# Substitutions in a minibinder against a DUF4065 protein

The target is a bacterial DUF4065 domain-containing protein, possibly shown here as a single domain. Its binding site is mostly helical, mixing charged and hydrophobic side chains, and extends into the C-terminal tail.

Target sequence: MENIMQVSAYIYNRYKAEFGQRIDEMKLHKLLYLAQRESFIQNDKPLFNATFYGWKYGPILKEIHGAYQNDSFAAAIPKEIIARLVPIIDKVFSDYAEKSSWSLSRLTHGEISWKNSRVGVPQAANSDNAIKTEDIRQDAIRVRERREMLNQYGLL

The binder has 84 residues and meets the site mainly through its second and third helices.

Starting binder: SRRRRVRLWERILDRLFERFPSPEVSESFLFDLRKAIARAIEQQGDSSERVKQIKDMVVSALFLMDPDATATREEVRQFLLEEA

Here is the predicted structure of the unmutated complex.
Amino acid sequence: MENIMQVSAYIYNRYKAEFGQRIDEMKLHKLLYLAQRESFIQNDKPLFNATFYGWKYGPILKEIHGAYQNDSFAAAIPKEIIARLVPIIDKVFSDYAEKSSWSLSRLTHGEISWKNSRVGVPQAANSDNAIKTEDIRQDAIRVRERREMLNQYGLL
Amino acid sequence: SRRRRVRLWERILDRLFERFPSPEVSESFLFDLRKAIARAIEQQGDSSERVKQIKDMVVSALFLMDPDATATREEVRQFLLEEA
Repeated sequence: MENIMQVSAYIYNRYKAEFGQRIDEMKLHKLLYLAQRESFIQNDKPLFNATFYGWKYGPILKEIHGAYQNDSFAAAIPKEIIARLVPIIDKVFSDYAEKSSWSLSRLTHGEISWKNSRVGVPQAANSDNAIKTEDIRQDAIRVRERREMLNQYGLL
Repeated sequence: SRRRRVRLWERILDRLFERFPSPEVSESFLFDLRKAIARAIEQQGDSSERVKQIKDMVVSALFLMDPDATATREEVRQFLLEEA
């Protein structure tokens, strides 16, 4: 498993390089969630060991909130680590990085993992209920199935 | 334009799931479905055969996600014929 701060820094700096602007914090959290889900899709295992929480606008990582506030993503990432991240992050960027943080928030509201963390929580409230990593794996299975179905039509 | 056709399909999907609501058709699934349709339109243009394939794919996708839907495949096909 990879270090969450290195994965976050890679996404953060790659986004700035490709889009010419600092990634919005909400989008950073959503791309990290989608990277974790993508690791389950491609490799049947998590990318990193960190806990998402079911906030009203979608999954968040508390470690990243502090790092973002302090702009703490300048550290260089070894090339061997980058090479391991590329297959996952290329897919996440290709599919999601250009979408608005609002659109990605709506996407995550459709995830089993986020919905399960919201049970018993008013819609307008944030929650410190943890998102279960197994539920992210279950979302990944459903994504793999629908990608396979959609690809059979030659539309992807 | 291809952009206009993508927005047309987004509206068609919105009306479809308003008419035939399904708790199994999530925003996560709709996001992927809209993306697939957009890529198909952008890559292939808009032939009548391609439009038929998109309709068939939308029907198959709905019933993959909700095999116990109260709507029938024929009802959904007829809706898409009239709207698209």

All structures and binding outcomes here are predicted, not measured. Each design is compared with the working design, the best one so far. Substitutions are always in the binder.

## S28→E

What does S28→E do in helix 2? Computed binding goes down. Serine rests against target G110 and hydrogen-bonds to E111 and R146. Glutamate forms salt bridges with target R37 and R146, but sits near the like-charged E111. It also lies against target Y96 and L107, which binder F31 stops touching. Repulsion and crowding probably outweigh the new bridges.

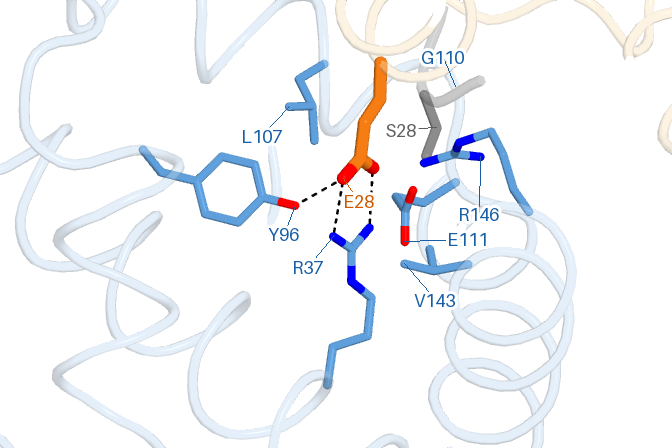
S28→E near target R37, E111 and R146, with the old side chain gray, the new one orange and target residues blue. The close-ups each come from a single predicted structure, whose polar contacts are dashed; the description keeps to bonds found in a majority of the models.

## D32→Y

How does D32→Y fare? It underperforms badly in silico. Aspartate on helix 2 forms a salt bridge with target R146, whereas the tyrosine design has no reliable modelled placement. Lost charge pairing or added bulk could be responsible.

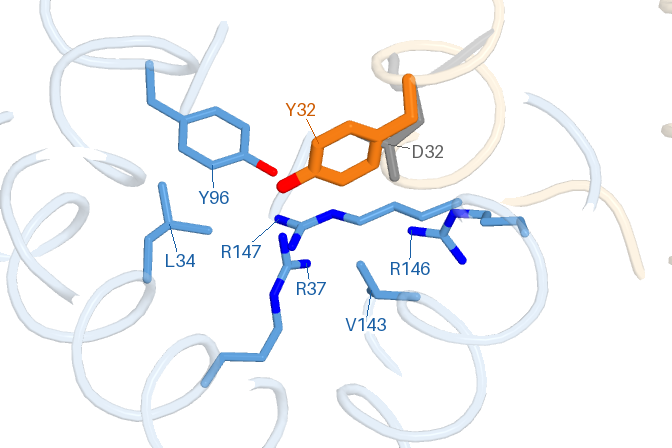
D32→Y laid onto the earlier design's pose, near target R37, Y96 and R146.

## A36→E

What follows from A36→E, one turn further along? Predicted affinity decreases sharply. Alanine nestles against target L150, and with glutamate no convincing complex emerges. A larger, charged side chain likely fits poorly against this leucine.

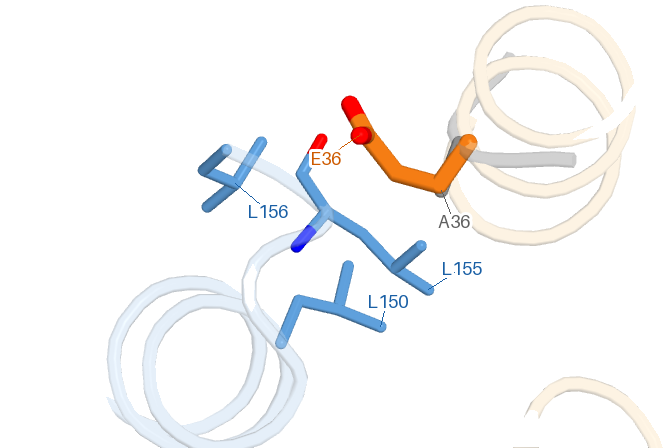
A36→E beside target L150, L155 and L156.

## S26→D

What about S26→D, in the loop before helix 2? This design is predicted to bind more tightly. Aspartate keeps serine's contact with target G110 and adds salt bridges to K115 and R142, whose positive charges plausibly explain the gain. Binder D32 and L64 also settle against target R146. This becomes the working design.

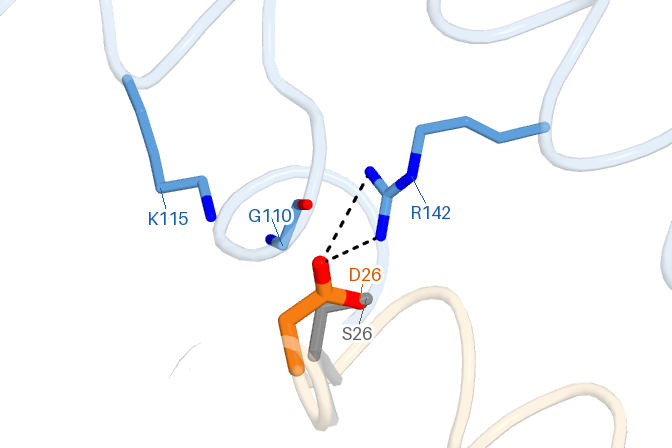
S26→D with target G110, K115 and R142.

## E27→D

Does E27→D change the prediction? Computed binding holds about steady. Both acids at the start of helix 2 lie against target R106 and form a salt bridge with it, so the shorter one seems able to do the same job. The working design keeps E27.

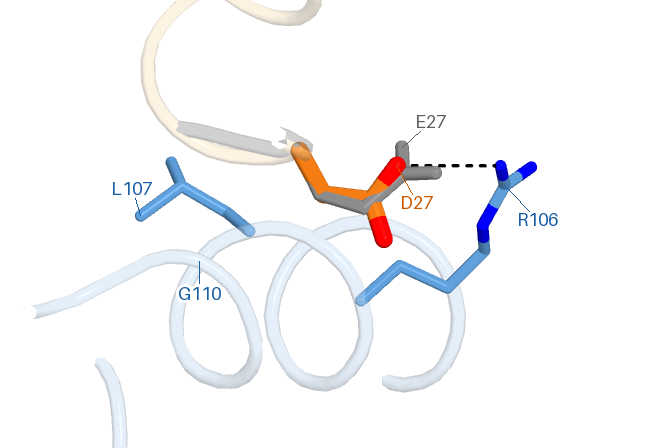
E27→D with target R106, L107 and G110.

## L64→N

How does L64→N in helix 3 compare? Predicted affinity is essentially unchanged. Leucine touches target R146 and M149, while the polar asparagine reaches only M149. The hydrophobic contact with R146 appears to matter little, and L64 stays.

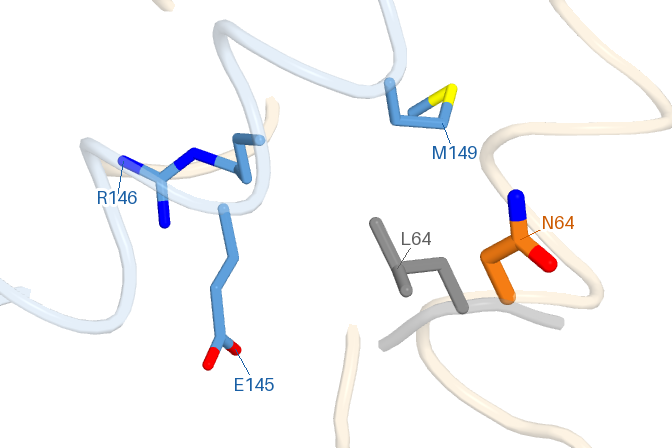
L64→N near target E145, R146 and M149.

## S48→T/Q53→L/D56→G

What do S48→T/Q53→L/D56→G do together in helix 3? The design performs about equally in silico. Position 48 has no lasting target contact either way. Leucine lies against target Y153, which glutamine only grazes, and glycine preserves position 56's backbone hydrogen bond to Y153. Binder D32 and L64 lose their packing against target R146. Gains and losses may cancel, and none of these substitutions is carried forward.

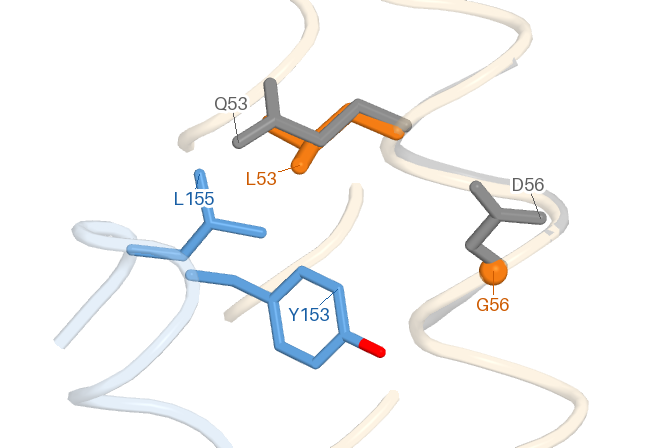
Q53→L/D56→G with target Y153 and L155.

## F29→Y/F31→A/R34→F

How does helix 2 respond to F29→Y/F31→A/R34→F? Computed binding falls steeply. In the working design, F29 lies against target R146, R34 sits near the like-charged R106, and F31 fills a pocket formed by Y96, K99, L104 and L107. The new design has no dependable pose. Emptying that pocket is a plausible cause, but the three substitutions cannot be separated.

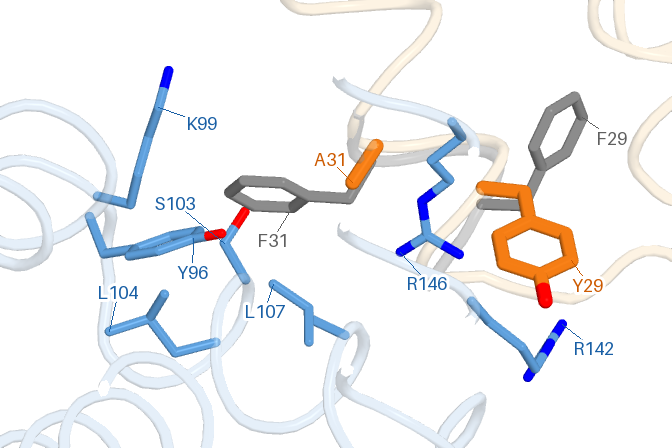
F31→A/F29→Y laid onto the earlier design's pose, near target Y96, L104, L107 and R146.

## F31→Y

What is the effect of F31→Y? The design is predicted to bind far more weakly. Tyrosine still touches target Y96, K99 and L107, and hydrogen-bonds to the backbone of D95, but loses phenylalanine's contact with L104. The added hydroxyl may keep the ring from seating in this largely hydrophobic pocket.

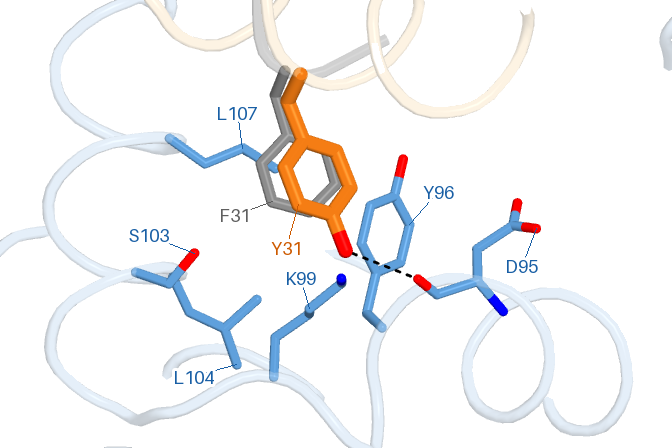
F31→Y among target D95, Y96, K99, L104 and L107.

## E24→F/E27→D/Q43→H

Where do E24→F/E27→D/Q43→H leave the binder? Predicted affinity decreases. Loop position 24 only brushes target R142 with either side chain, and histidine at loop position 43 loses glutamine's faint contact with target G154 and L155. D27 still touches target R106, but without the salt bridge. Because E27→D alone keeps that bridge and is neutral, the other substitutions or the combination are likelier causes.

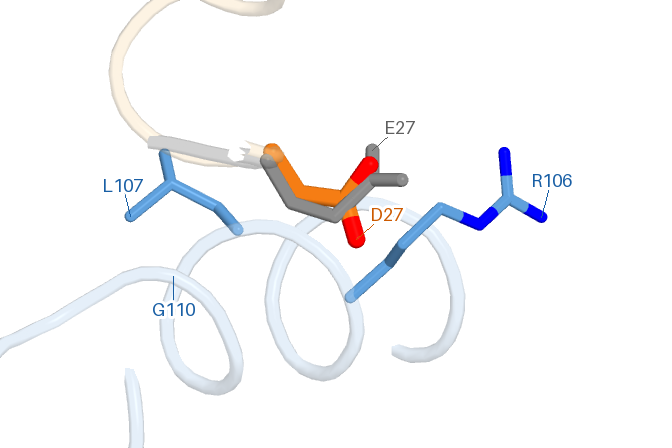
E27→D beside target R106, L107 and G110.

## R3→E/R5→L/M65→V

What comes of R3→E/R5→L/M65→V? The design outperforms the working design in silico. Positions 3 and 5, in helix 1, make no sustained target contact before or after. In helix 3, methionine only skims target R142 and R146, while valine sits against R146. Binder D32 loses its packing against that arginine. These contacts do not clearly explain the gain, and no single substitution can be credited. All three enter the working design.

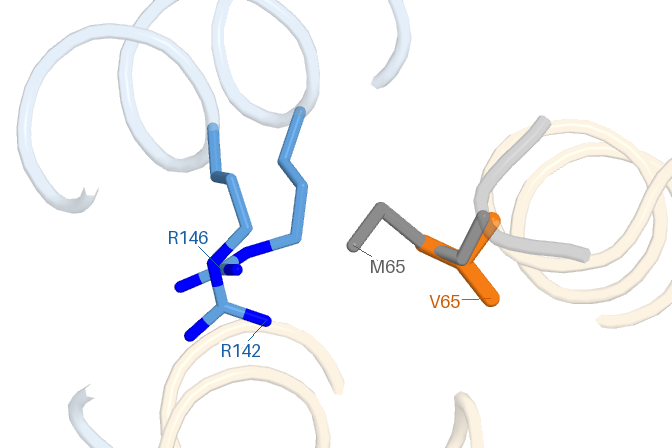
M65→V near target R142 and R146.

## F29→D/F31→H/S48→T

How do F29→D/F31→H/S48→T perform? Computed binding goes down a long way. F29 normally leans on target R146 and F31 occupies the pocket, while S48 has no regular partner. With both phenylalanines made polar, the binder cannot be placed with confidence. Lost hydrophobic packing is a likely reason, though each substitution's share is unclear.

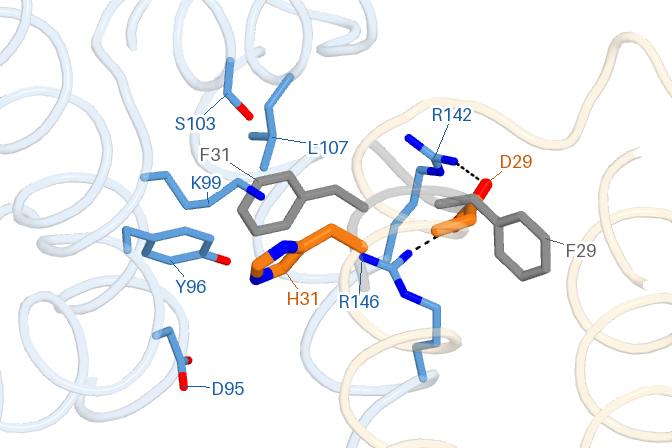
F31→H/F29→D near target Y96, K99, L107, R142 and R146.

## F31→H

What does F31→H do alone? Predicted affinity decreases greatly, so it could by itself account for the previous result. Like tyrosine, histidine retains target Y96, K99 and L107 but misses L104. Nearby contacts shift too: binder E27 and S28 move against target L107, D26 loses its bridge to K115, and S28 parts from G110 and E111. The pocket seems to need a nonpolar ring.

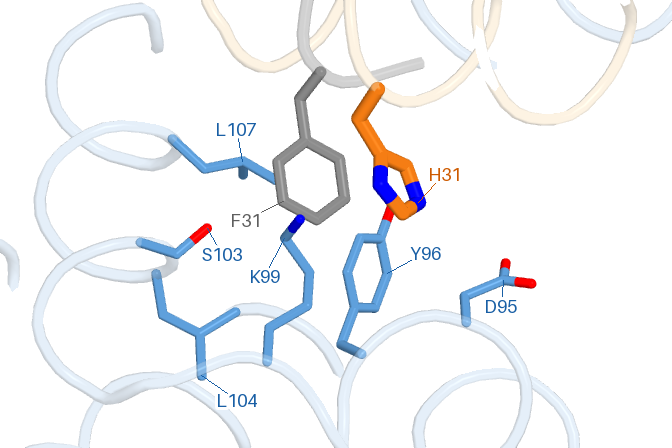
F31→H among target Y96, K99, L104 and L107.

## D26→S/L64→Y/V65→L

What is the result of D26→S/L64→Y/V65→L? The design underperforms in silico. Serine keeps target G110 but gives up the salt bridges to K115 and R142. Y64 touches target M149 as leucine does, and L65 loses valine's contact with R146. Binder Q53 and A61 gain contacts with target Y153 and M149, respectively. Undoing the favorable S26→D probably contributes, although the other substitutions may too.

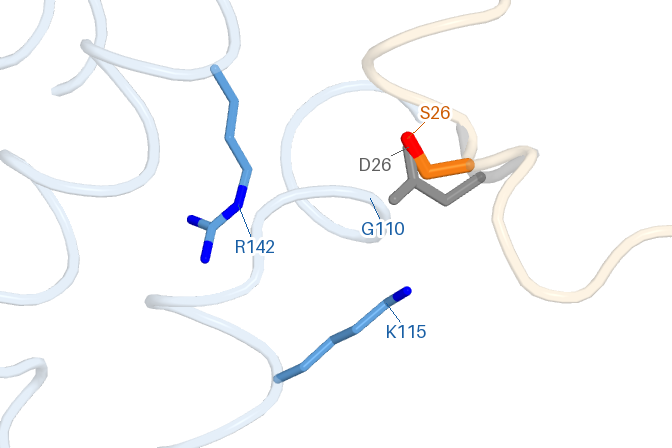
D26→S with target G110, K115 and R142.

## Q53→L

How does Q53→L fare on its own? Computed binding goes up. Where glutamine scarcely reaches target Y153, leucine lies against both Y153 and L155, a hydrophobic surface that should suit it. Binder R39 also gains a hydrogen bond to the backbone of target L156, and S60 meets M149. The earlier neutral result with L53 may reflect its companion substitutions or the different working design. L53 is carried forward.

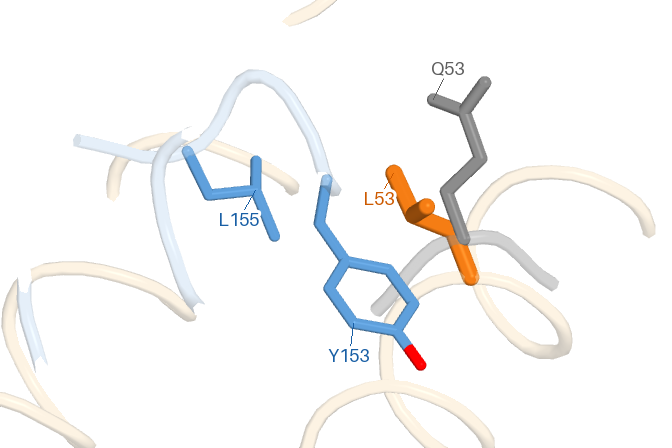
Q53→L with target Y153 and L155.

## A36→V

What happens with A36→V? The design is predicted to bind much more weakly. Valine extends alanine's contact with target L150 to L155 and L156. However, binder R39 and Q43 lose their hydrogen bonds to the backbone of target L156 and G154, and S60 leaves M149. Together with A36→E, this suggests that there is little spare room here, even for a hydrophobic side chain.

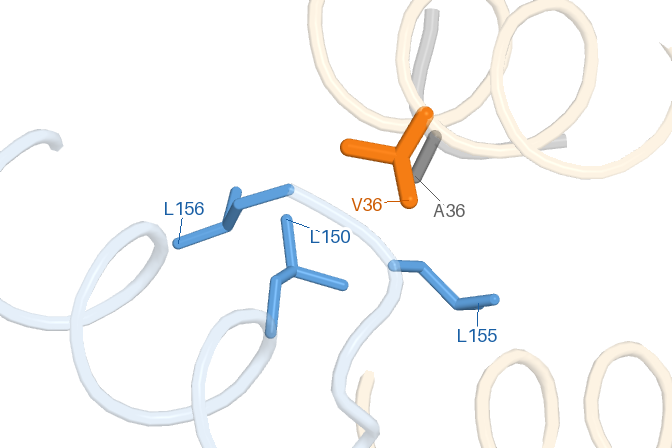
A36→V beside target L150, L155 and L156.

## D26→M/A40→V/Q43→L

What do D26→M/A40→V/Q43→L bring? Predicted affinity drops drastically, and no trustworthy pose is found. Methionine cannot make D26's salt bridges to target K115 and R142. Valine adds bulk where helix 2's A40 meets target L155, and leucine lacks the amide with which Q43 can hydrogen-bond to the G154 backbone. Any of these could contribute.

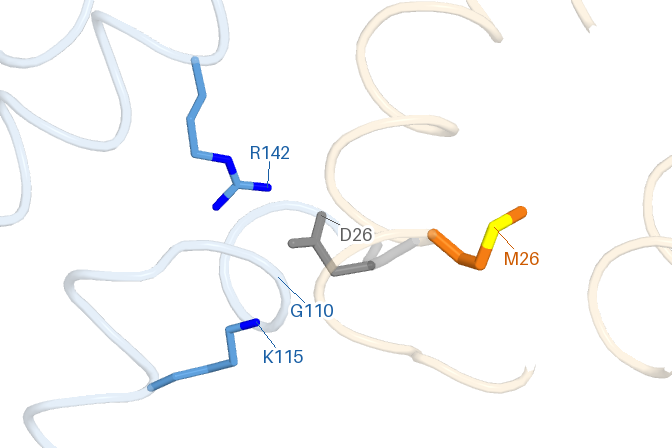
D26→M laid onto the earlier design's pose, near target G110, K115 and R142.

## S48→T

Does S48→T alone make a difference? Computed binding stays roughly level. Neither serine nor threonine holds a target contact, and binder D56 coming to rest against target Y153 brings no evident benefit. S48 is retained.

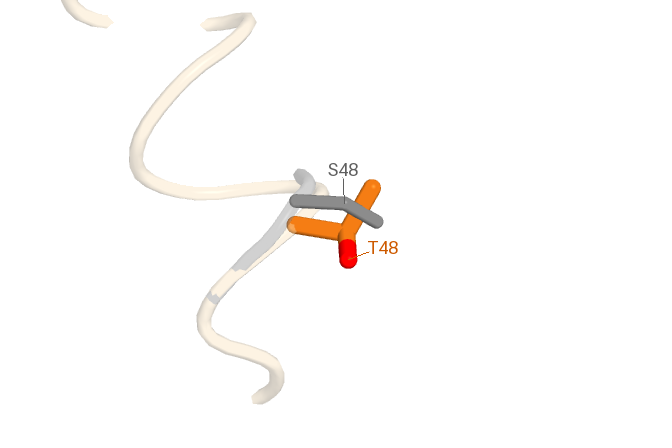
S48→T, with no target residue close enough to be drawn.

## What the target wants

The best design overall is the one made with Q53→L alone, and it carries R3→E/R5→L/S26→D/Q53→L/M65→V relative to the start. It is predicted to bind far more tightly than the starting binder, with a confidently modelled interface.

Final binder: SRERLVRLWERILDRLFERFPSPEVDESFLFDLRKAIARAIEQQGDSSERVKLIKDMVVSALFLVDPDATATREEVRQFLLEEA

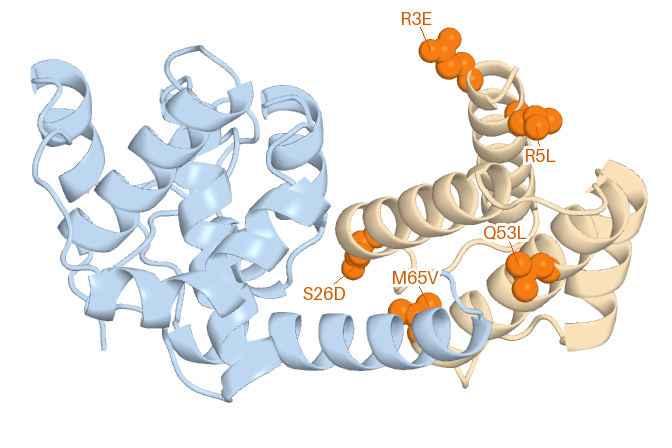
The final complex, with the target pale blue, the binder pale orange and side chains that differ from the start as orange spheres.

The predictions favor phenylalanine at binder position 31, in the pocket of target Y96, K99, L104 and L107. Around it, they favor acids facing the target's positive charges: D26 with K115 and R142, E27 or D27 with R106, and D32 with R146. The small, neutral S28 suits the spot beside target E111.

Toward the target's tail, the predictions favor leucine at binder position 53 against Y153 and L155, and alanine at 36 against L150. Binder F29, K35, R39, A40, Q43, M57 and S60 also line the modelled interface, but none is tested alone. Positions 48 and 64 tolerate the single substitutions tried.

The predictions argue against polar rings at position 31, glutamate at 28, tyrosine at 32 and larger side chains at 36, even when a substitution adds contacts of its own.